# Mutations in a minibinder designed against 3340_t:CDS:1

The target was 3340_t:CDS:1 from Acaulospora morrowiae.

Target sequence, possibly a single domain of the protein: MAQFHSIAKIFKDHIDTMPNIPFLDVESIIEQMPNTRRTLGSLGAFYYIIRFIINQSGLNIYSPTIFDEAISYTTEIIWATLNENERKRYRSLSKQVNNANGNGQQLSNSDQAQFAQDLFNGIQW

Starting binder sequence: SFYLLILEAIGSGSSKEELKEIIKIAMKFIIKQMRASKDSDYIQDLLEEAKKLASLYEKYVKQ

The two are predicted to dock like this:
Amino acid sequence: MAQFHSIAKIFKDHIDTMPNIPFLDVESIIEQMPNTRRTLGSLGAFYYIIRFIINQSGLNIYSPTIFDEAISYTTEIIWATLNENERKRYRSLSKQVNNANGNGQQLSNSDQAQFAQDLFNGIQW
Amino acid sequence: SFYLLILEAIGSGSSKEELKEIIKIAMKFIIKQMRASKDSDYIQDLLEEAKKLASLYEKYVKQ
Repeated sequence: MAQFHSIAKIFKDHIDTMPNIPFLDVESIIEQMPNTRRTLGSLGAFYYIIRFIINQSGLNIYSPTIFDEAISYTTEIIWATLNENERKRYRSLSKQVNNANGNGQQLSNSDQAQFAQDLFNGIQW
Repeated sequence: SFYLLILEAIGSGSSKEELKEIIKIAMKFIIKQMRASKDSDYIQDLLEEAKKLASLYEKYVKQ
């Protein structure tokens, strides 16, 4: 039933055995990104760190069709346990990635809201 | 987060019609929250969430 729940538990249990969640440099995150034109938020940067750990641990052999969902689920569960200082470090990292990718122009708050509205309006419901 | 709730619904075998309704409501709520907030970092995280919900719709509802 919750196949990616079971996989995500395996991922989280592995990460829980580690003394620290390693911090990745900007280049290591960029190498994983399928589209470097997309801007990352703080959670997006953390996702690529979790993804890196799972791949390095050889746990990427589980269910390739739902691998990204399992990583995303694991990421969000662990993210909820982080304190504000830890989250700020990932926010700083995401900004460094965006700058390195040439995404130096960030959308304004209103433009981001309009982007989400346009995305919603473009969906064939 | 709405993304986690929707992933749990997918894993529980929710129908495409149920997923469509949940995702639609969640995206409307996210946009409303984006417009009400002044916290740029929060707004960026909400935009990422909206994009992820749209991807789930394409993968699990539209298909």

All structures and changes in binding described here were computed, and none was measured experimentally.

## Mutant 1

Mutating binder Leu7 to Thr, Lys28 to Glu and Lys38 to Leu weakened predicted binding, and the starting design remained the parent sequence. In helix 1, Leu7 had rested against target Phe4, Glu69 and Tyr73. Threonine kept Tyr73 and made a backbone hydrogen bond with target His5, but probably covered this aromatic patch less well. Position 28 still lay against target Phe120, and loop position 38 still only grazed target Asn109.

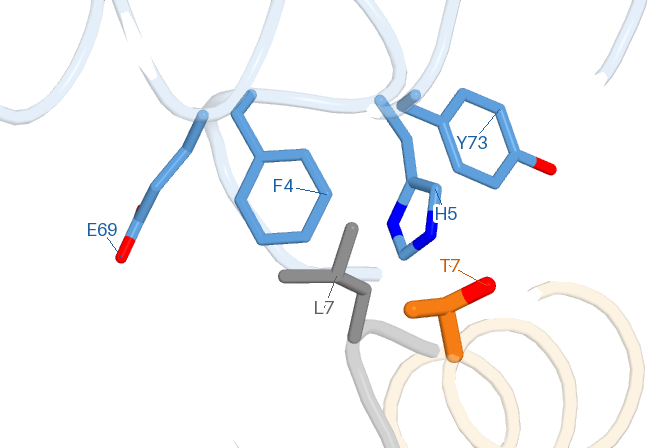
Binder Leu7 to Thr near target Phe4, His5, Glu69 and Tyr73, with the old side chain gray, the new one orange and target residues blue. The close-ups each come from a single predicted structure, whose polar contacts are dashed; the text goes by what most predictions agree on, which may be fewer bonds.

## Mutant 2

With binder Gly11 changed to Ile, predicted binding was stronger, and this mutant became the parent sequence. Lacking a side chain, the helix 1 glycine had hardly reached the target. Isoleucine packed against target Phe4, His5 and Tyr73. Burying these rings apparently outweighed the loss of hydrogen bonds from binder Tyr3 and Lys59.

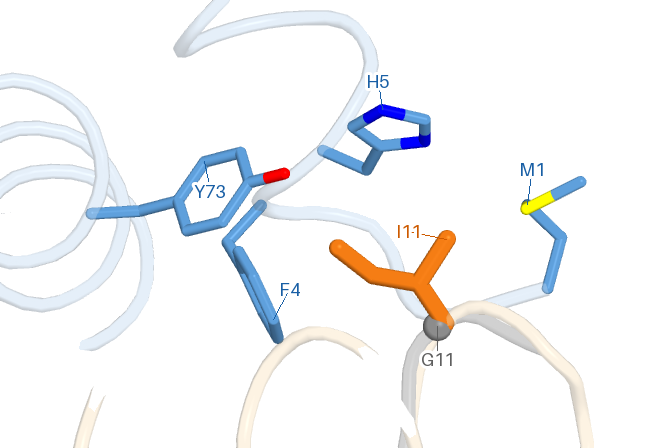
Binder Gly11 to Ile near target Met1, Phe4, His5 and Tyr73, with the old binder overlaid on the new pose.

## Mutant 3

The binder mutations Tyr3 to His, Lys24 to Ile and Glu48 to Ser made predicted binding much weaker and were discarded. His3 retained target Ser72 but lost Glu76, while Ser48, in helix 3, gave up the glutamate's hydrogen bond to the target Gly41 backbone. In helix 2, Ile24 touched target Phe120 and Trp125 as lysine had. Binder Leu7 and Ile11 also left target Tyr73, so poorer helix 1 packing may have contributed.

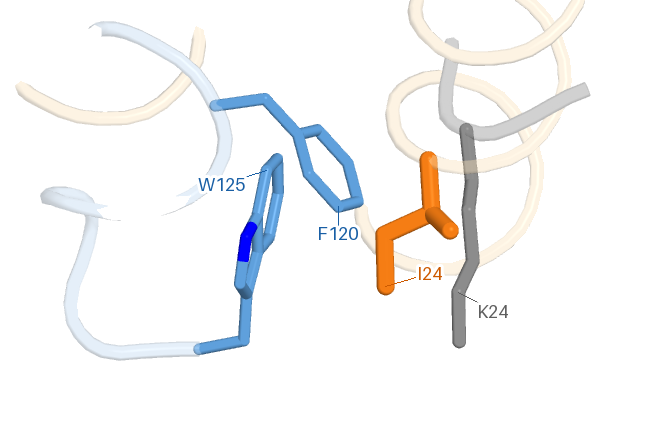
Binder Lys24 to Ile beside target Phe120 and Trp125.

## Mutant 4

Changing binder Asp45 to Ile, Leu47 to Ala and Lys59 to Ile, all in helix 3, gave far weaker predicted binding, and the parent sequence was kept. The isoleucines could not replace the salt bridges from Asp45 to target Arg91 and from Lys59 to target Glu69. Leu47 had packed against target Gln112, Phe115 and Ala116, whereas alanine only brushed Gln112. The binder also shifted on the target, and any of these losses could have been responsible.

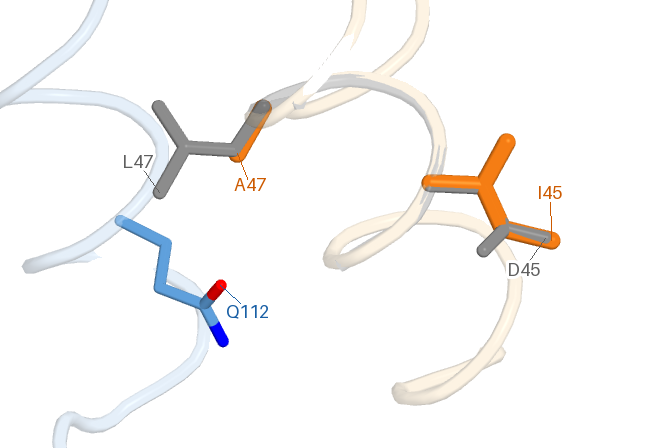
Binder Leu47 to Ala and Asp45 to Ile with target Gln112, the old binder overlaid on the new pose.

## Mutant 5

Binder Leu4 to Phe, Gln44 to Ser and Glu48 to Phe together strengthened predicted binding, and all were carried forward. The new ring at position 4 kept target Tyr73 and Glu76 and also reached Ile77. Ser44 exchanged a hydrogen bond to the target Leu40 backbone for bonds to target Thr39 and Gln112. Phe48 gave up the bond to target Gly41 and lay against target Gly44 and Tyr47, where the absence of a glycine side chain plausibly left room for a ring. The individual contributions were not separated.

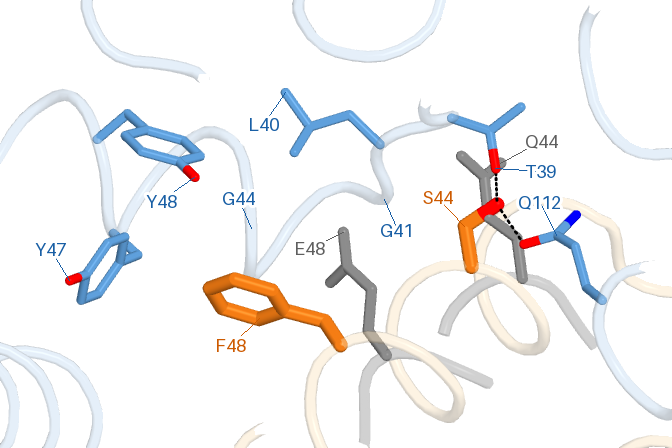
Binder Gln44 to Ser and Glu48 to Phe near target Thr39, Leu40, Gly41, Gly44, Tyr47 and Gln112.

## Mutant 6

Mutation of binder Ile43 to Leu, Phe48 to Val and Lys52 to Asn left predicted binding much weaker, so the parent sequence stood. Leu43 kept target Asn109 but lost Gln112. Val48 no longer reached target Gly44 or Tyr47, presumably being too short to stand in for the ring. Lys52 had only skimmed target Ser72, so little direct contact was lost there.

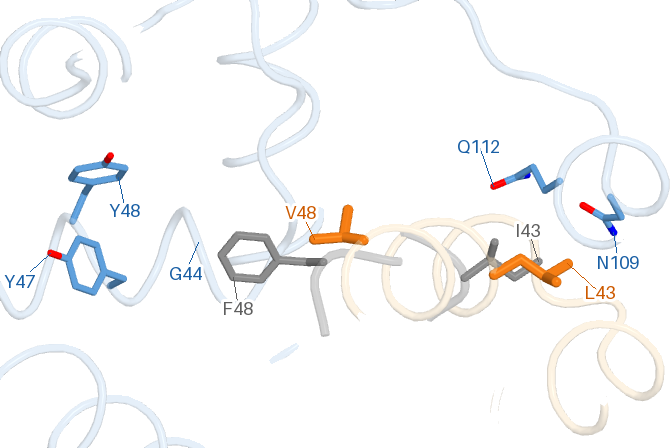
Binder Ile43 to Leu and Phe48 to Val near target Gly44, Tyr47, Tyr48, Asn109 and Gln112.

## Mutant 7

After binder Ser40 was changed to Asn, Lys51 to Leu and Lys59 to Arg, predicted binding was stronger, and this became the parent sequence. At the start of helix 3, Asn40 kept the hydrogen bond to target Asn109 and added another to Thr39. Lys51 had touched target Phe115 but sat near the like charge of target Arg38. Leucine packed against Arg38 and target Leu119 instead, probably relieving a repulsion. Arg59 preserved the salt bridge to target Glu69 and traded a hydrogen bond with target Thr65 for packing against Thr65 and Ile66. The gain could be assigned only to the combination.

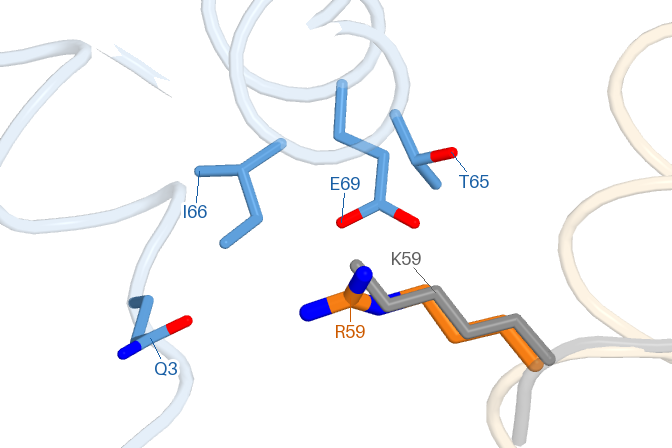
Binder Lys59 to Arg near target Gln3, Thr65, Ile66 and Glu69.

## Mutant 8

The single binder mutation Ile23 to Phe sharply weakened predicted binding and was dropped. Both side chains lay against target Trp125 from helix 2, so local contacts did not explain the result. In helix 1, however, binder Leu7 and Glu8 lost their packing and hydrogen bond, respectively, with target Tyr73. The bulkier ring may have disturbed the arrangement of the binder's helices.

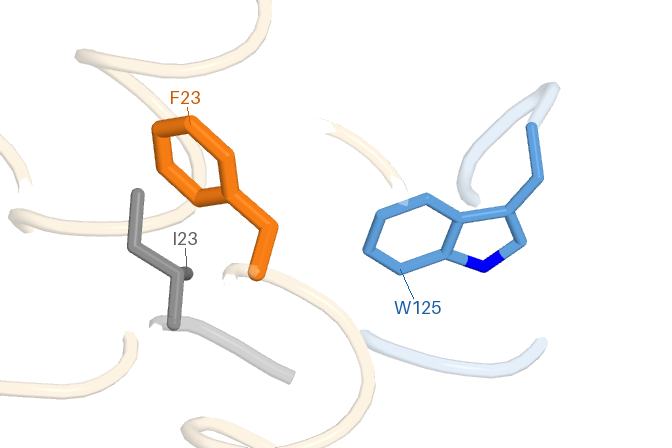
Binder Ile23 to Phe beside target Trp125.

## Mutant 9

Combining binder Ser1 to Arg, Met27 to Glu and Arg59 to Ile produced far weaker predicted binding, leaving the parent sequence unchanged. At the N-terminus, Arg1 turned a hydrogen bond with target Glu76 into a salt bridge. Met27, however, had nestled among target Leu119, Phe120, Ile123 and Trp125, and glutamate retained only Phe120. A charge was probably ill suited to that hydrophobic cluster. As in mutant 4, Ile59 also forfeited the salt bridge to target Glu69.

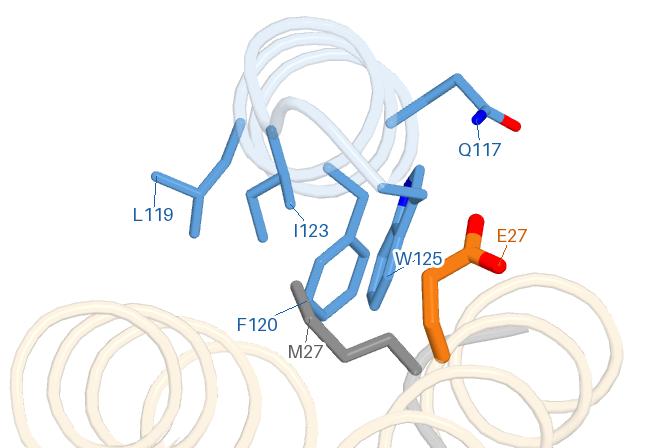
Binder Met27 to Glu near target Gln117, Leu119, Phe120, Ile123 and Trp125.

## Mutant 10

With binder Tyr3 changed to Phe, Ile23 to Val and Leu47 to Val, predicted binding was much weaker, and none was retained. Phe3 kept target Ser72 and added Glu69, and Val23 still met target Trp125. The shorter Val47 held target Gln112 and Phe115 but lost Arg38 and Ala116. Together with the alanine of mutant 4, this suggested that the site needed leucine's reach, although neither mutation was tested alone.

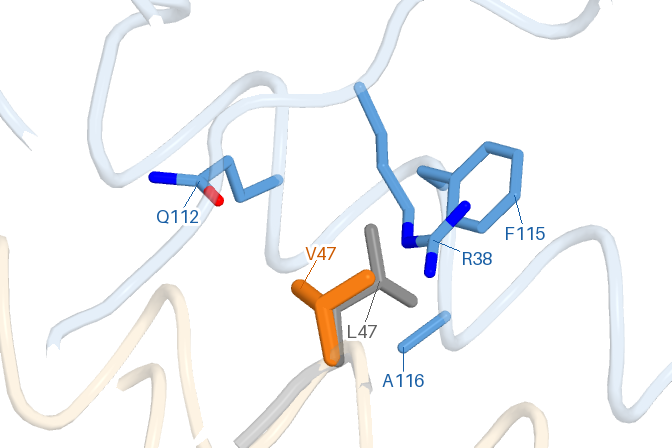
Binder Leu47 to Val near target Arg38, Gln112, Phe115 and Ala116.

## Mutant 11

Replacing binder Asn40 with Asp left predicted binding essentially unchanged, and the parent sequence kept Asn. Aspartate preserved the hydrogen bond to target Asn109 but not the bond to Thr39, and a backbone hydrogen bond between binder Lys38 and target Asn109 also disappeared. The lost bonds therefore seemed to contribute little.

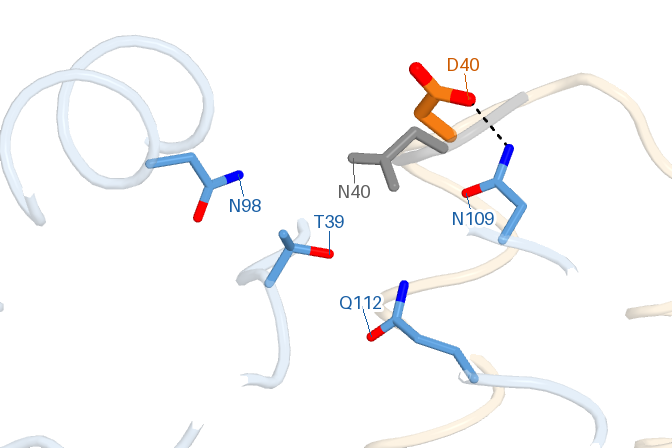
Binder Asn40 to Asp near target Thr39, Asn98, Asn109 and Gln112.

## Mutant 12

Binder Lys28 to Ile, Asp39 to Gln and Asp45 to Gly together greatly weakened predicted binding and were set aside. Ile28 still touched target Phe120, but neutral Gln39 lost the loop's salt bridge to target Arg91. In the parent sequence, Asp45 had hydrogen bonded to the side chain of target Ser42 and the backbone of Ser42, Leu43 and Gly44. These residues began a target helix, where exposed backbone amides would suit a carboxylate. Glycine made no lasting contact, and losing this cap plausibly contributed.

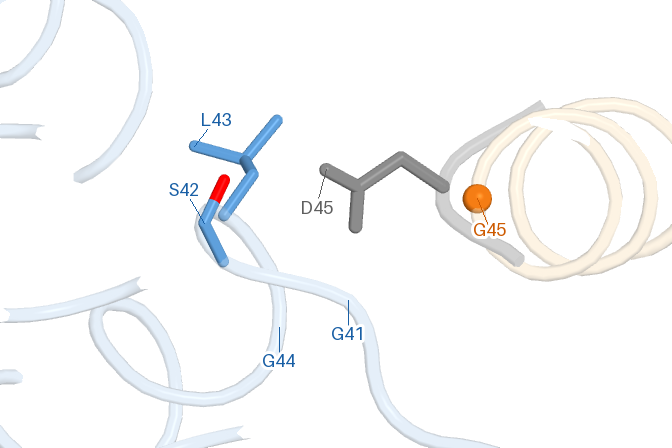
Binder Asp45 to Gly near target Gly41, Ser42, Leu43 and Gly44.

## Mutant 13

When binder Leu56 was changed to Phe, predicted binding was weaker, so leucine stayed. The ring, late in helix 3, kept target Glu69 and additionally reached Met1. Meanwhile, binder Leu47 lost its packing with target Arg38, and binder Tyr57 with target Gln124. The added bulk may have altered how the helix was seated.

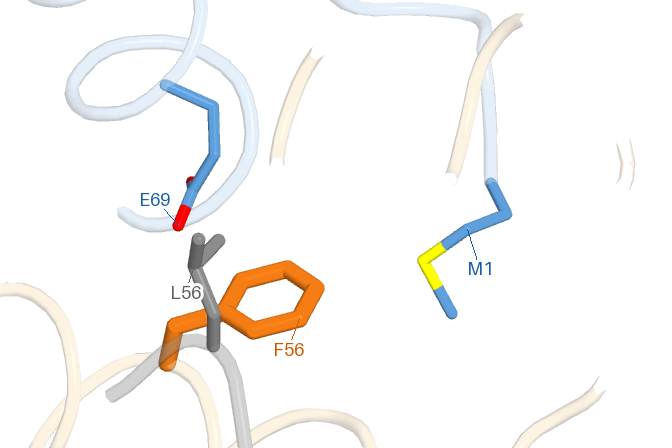
Binder Leu56 to Phe beside target Met1 and Glu69.

## Mutant 14

Mutating binder Ala54 to Ser made no appreciable difference to predicted binding, and the parent sequence was retained. Both small side chains rested against target Leu119 from helix 3. The hydroxyl was apparently tolerated but gained no hydrogen bond to the target.

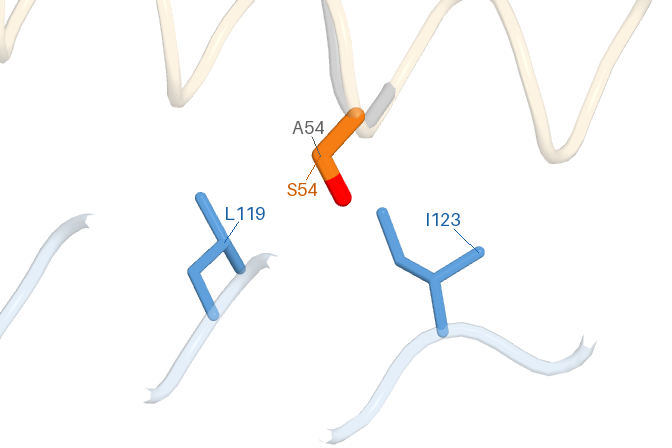
Binder Ala54 to Ser near target Leu119 and Ile123.

## Mutant 15

The binder mutations Phe48 to Ile, Ala50 to Arg and Lys52 to Tyr yielded far weaker predicted binding and were not adopted. The complex could not be modelled reliably, so the new contacts were unknown. Possible causes included removing the ring that had lain against target Gly44 and Tyr47, or placing a long, charged residue near target Leu119. Lys52 had been only marginally in contact with target Ser72 and Glu76.

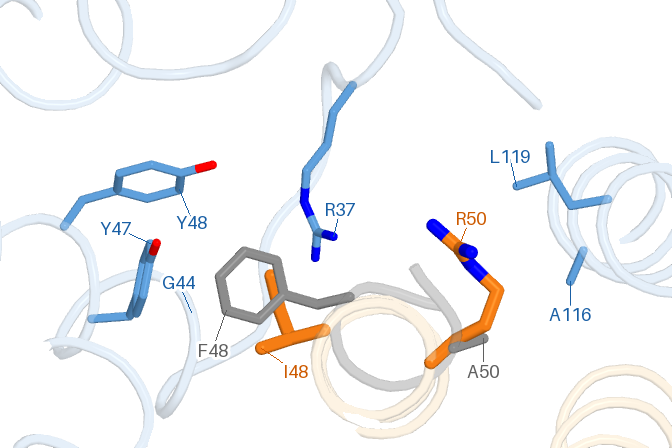
Binder Phe48 to Ile and Ala50 to Arg with target Arg37, Gly44, Tyr47, Tyr48, Ala116 and Leu119.

## Mutant 16

Changing binder Ala50 to Phe weakened predicted binding, and alanine was kept. Alanine had scarcely touched target Leu119, whereas the ring packed against target Ala116, Leu119 and Phe120. However, binder Met27 lost Leu119, and binder Asn40 and Ser44 lost their hydrogen bonds to target Thr39. The ring probably competed for a surface that was already well covered.

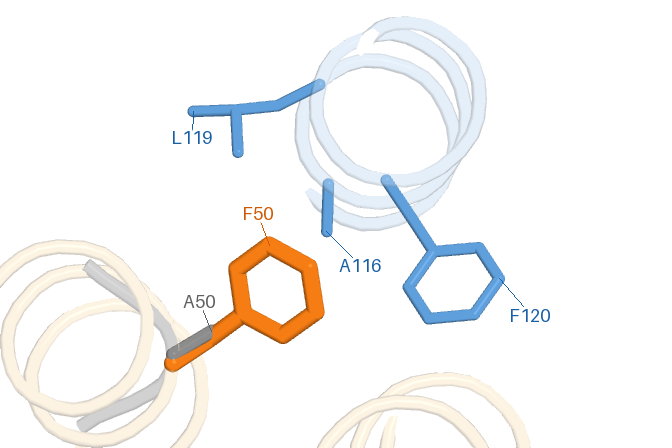
Binder Ala50 to Phe near target Ala116, Leu119 and Phe120.

## Mutant 17

With binder Lys28 changed to Met, Ile31 to Glu and Ser44 to Phe, predicted binding was weaker, and the parent sequence was kept. Met28 touched target Phe120, as had every residue tried there. In helix 2, Glu31 retained target Gln117 but lost Ala116 and Phe120, nonpolar partners likely better suited to isoleucine. Phe44 extended its packing to target Asn98 and Gln112 but could not reproduce serine's hydrogen bond to target Thr39.

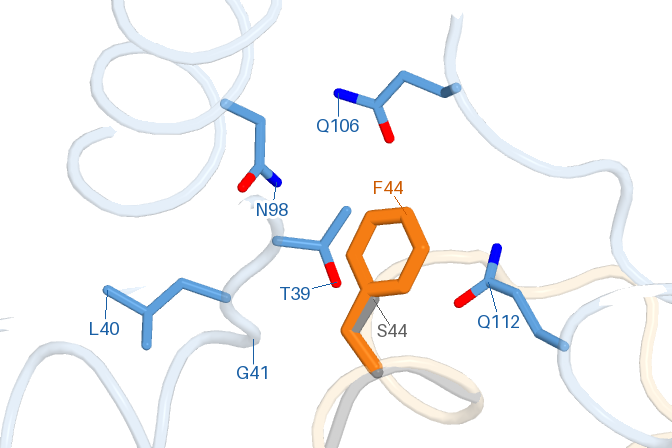
Binder Ser44 to Phe near target Thr39, Leu40, Asn98 and Gln112.

## Final design and target preferences

Mutant 7, which also carried the mutations of mutants 2 and 5, was the best design. Its interface was modelled with confidence, and its predicted binding was far stronger than that of the starting design.

Final binder sequence: SFYFLILEAIISGSSKEELKEIIKIAMKFIIKQMRASKDNDYISDLLFEALKLASLYERYVKQ

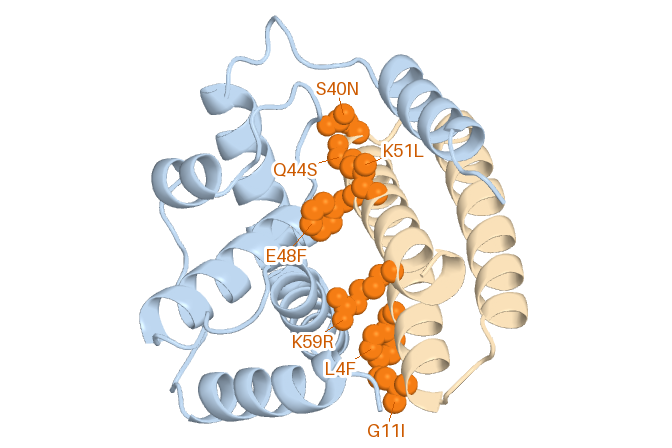
The final complex, with the target pale blue, the binder pale orange and side chains differing from the start shown as orange spheres.

The predictions favored hydrophobic side chains over much of the interface. Binder Phe4, Leu7 and Ile11 covered the patch around target Tyr73, and only the benefit of Ile11 was shown in isolation. Binder Ile23, Met27, Ile31, Leu47 and Leu51 lined the target's C-terminal region from Phe115 to Trp125, while an aromatic ring at binder position 48 suited target Gly44 and Tyr47.

The favored polar residues were a base at binder position 59 facing target Glu69, acids at 39 and 41 facing target Arg91, and Asp45 capping the helix beginning at target Ser42. Binder position 40 accepted Asn or Asp, and position 54 Ala or Ser.

Phenylalanine at binder position 23, 50 or 56 was disfavored, even where it added contacts. With less certainty, because the mutations came in groups, the predictions also argued against acids at 27 and 31, shorter side chains at 7, 47 and 48, removal of the charges at 39, 45 and 59, and a positive charge at 51 beside target Arg38.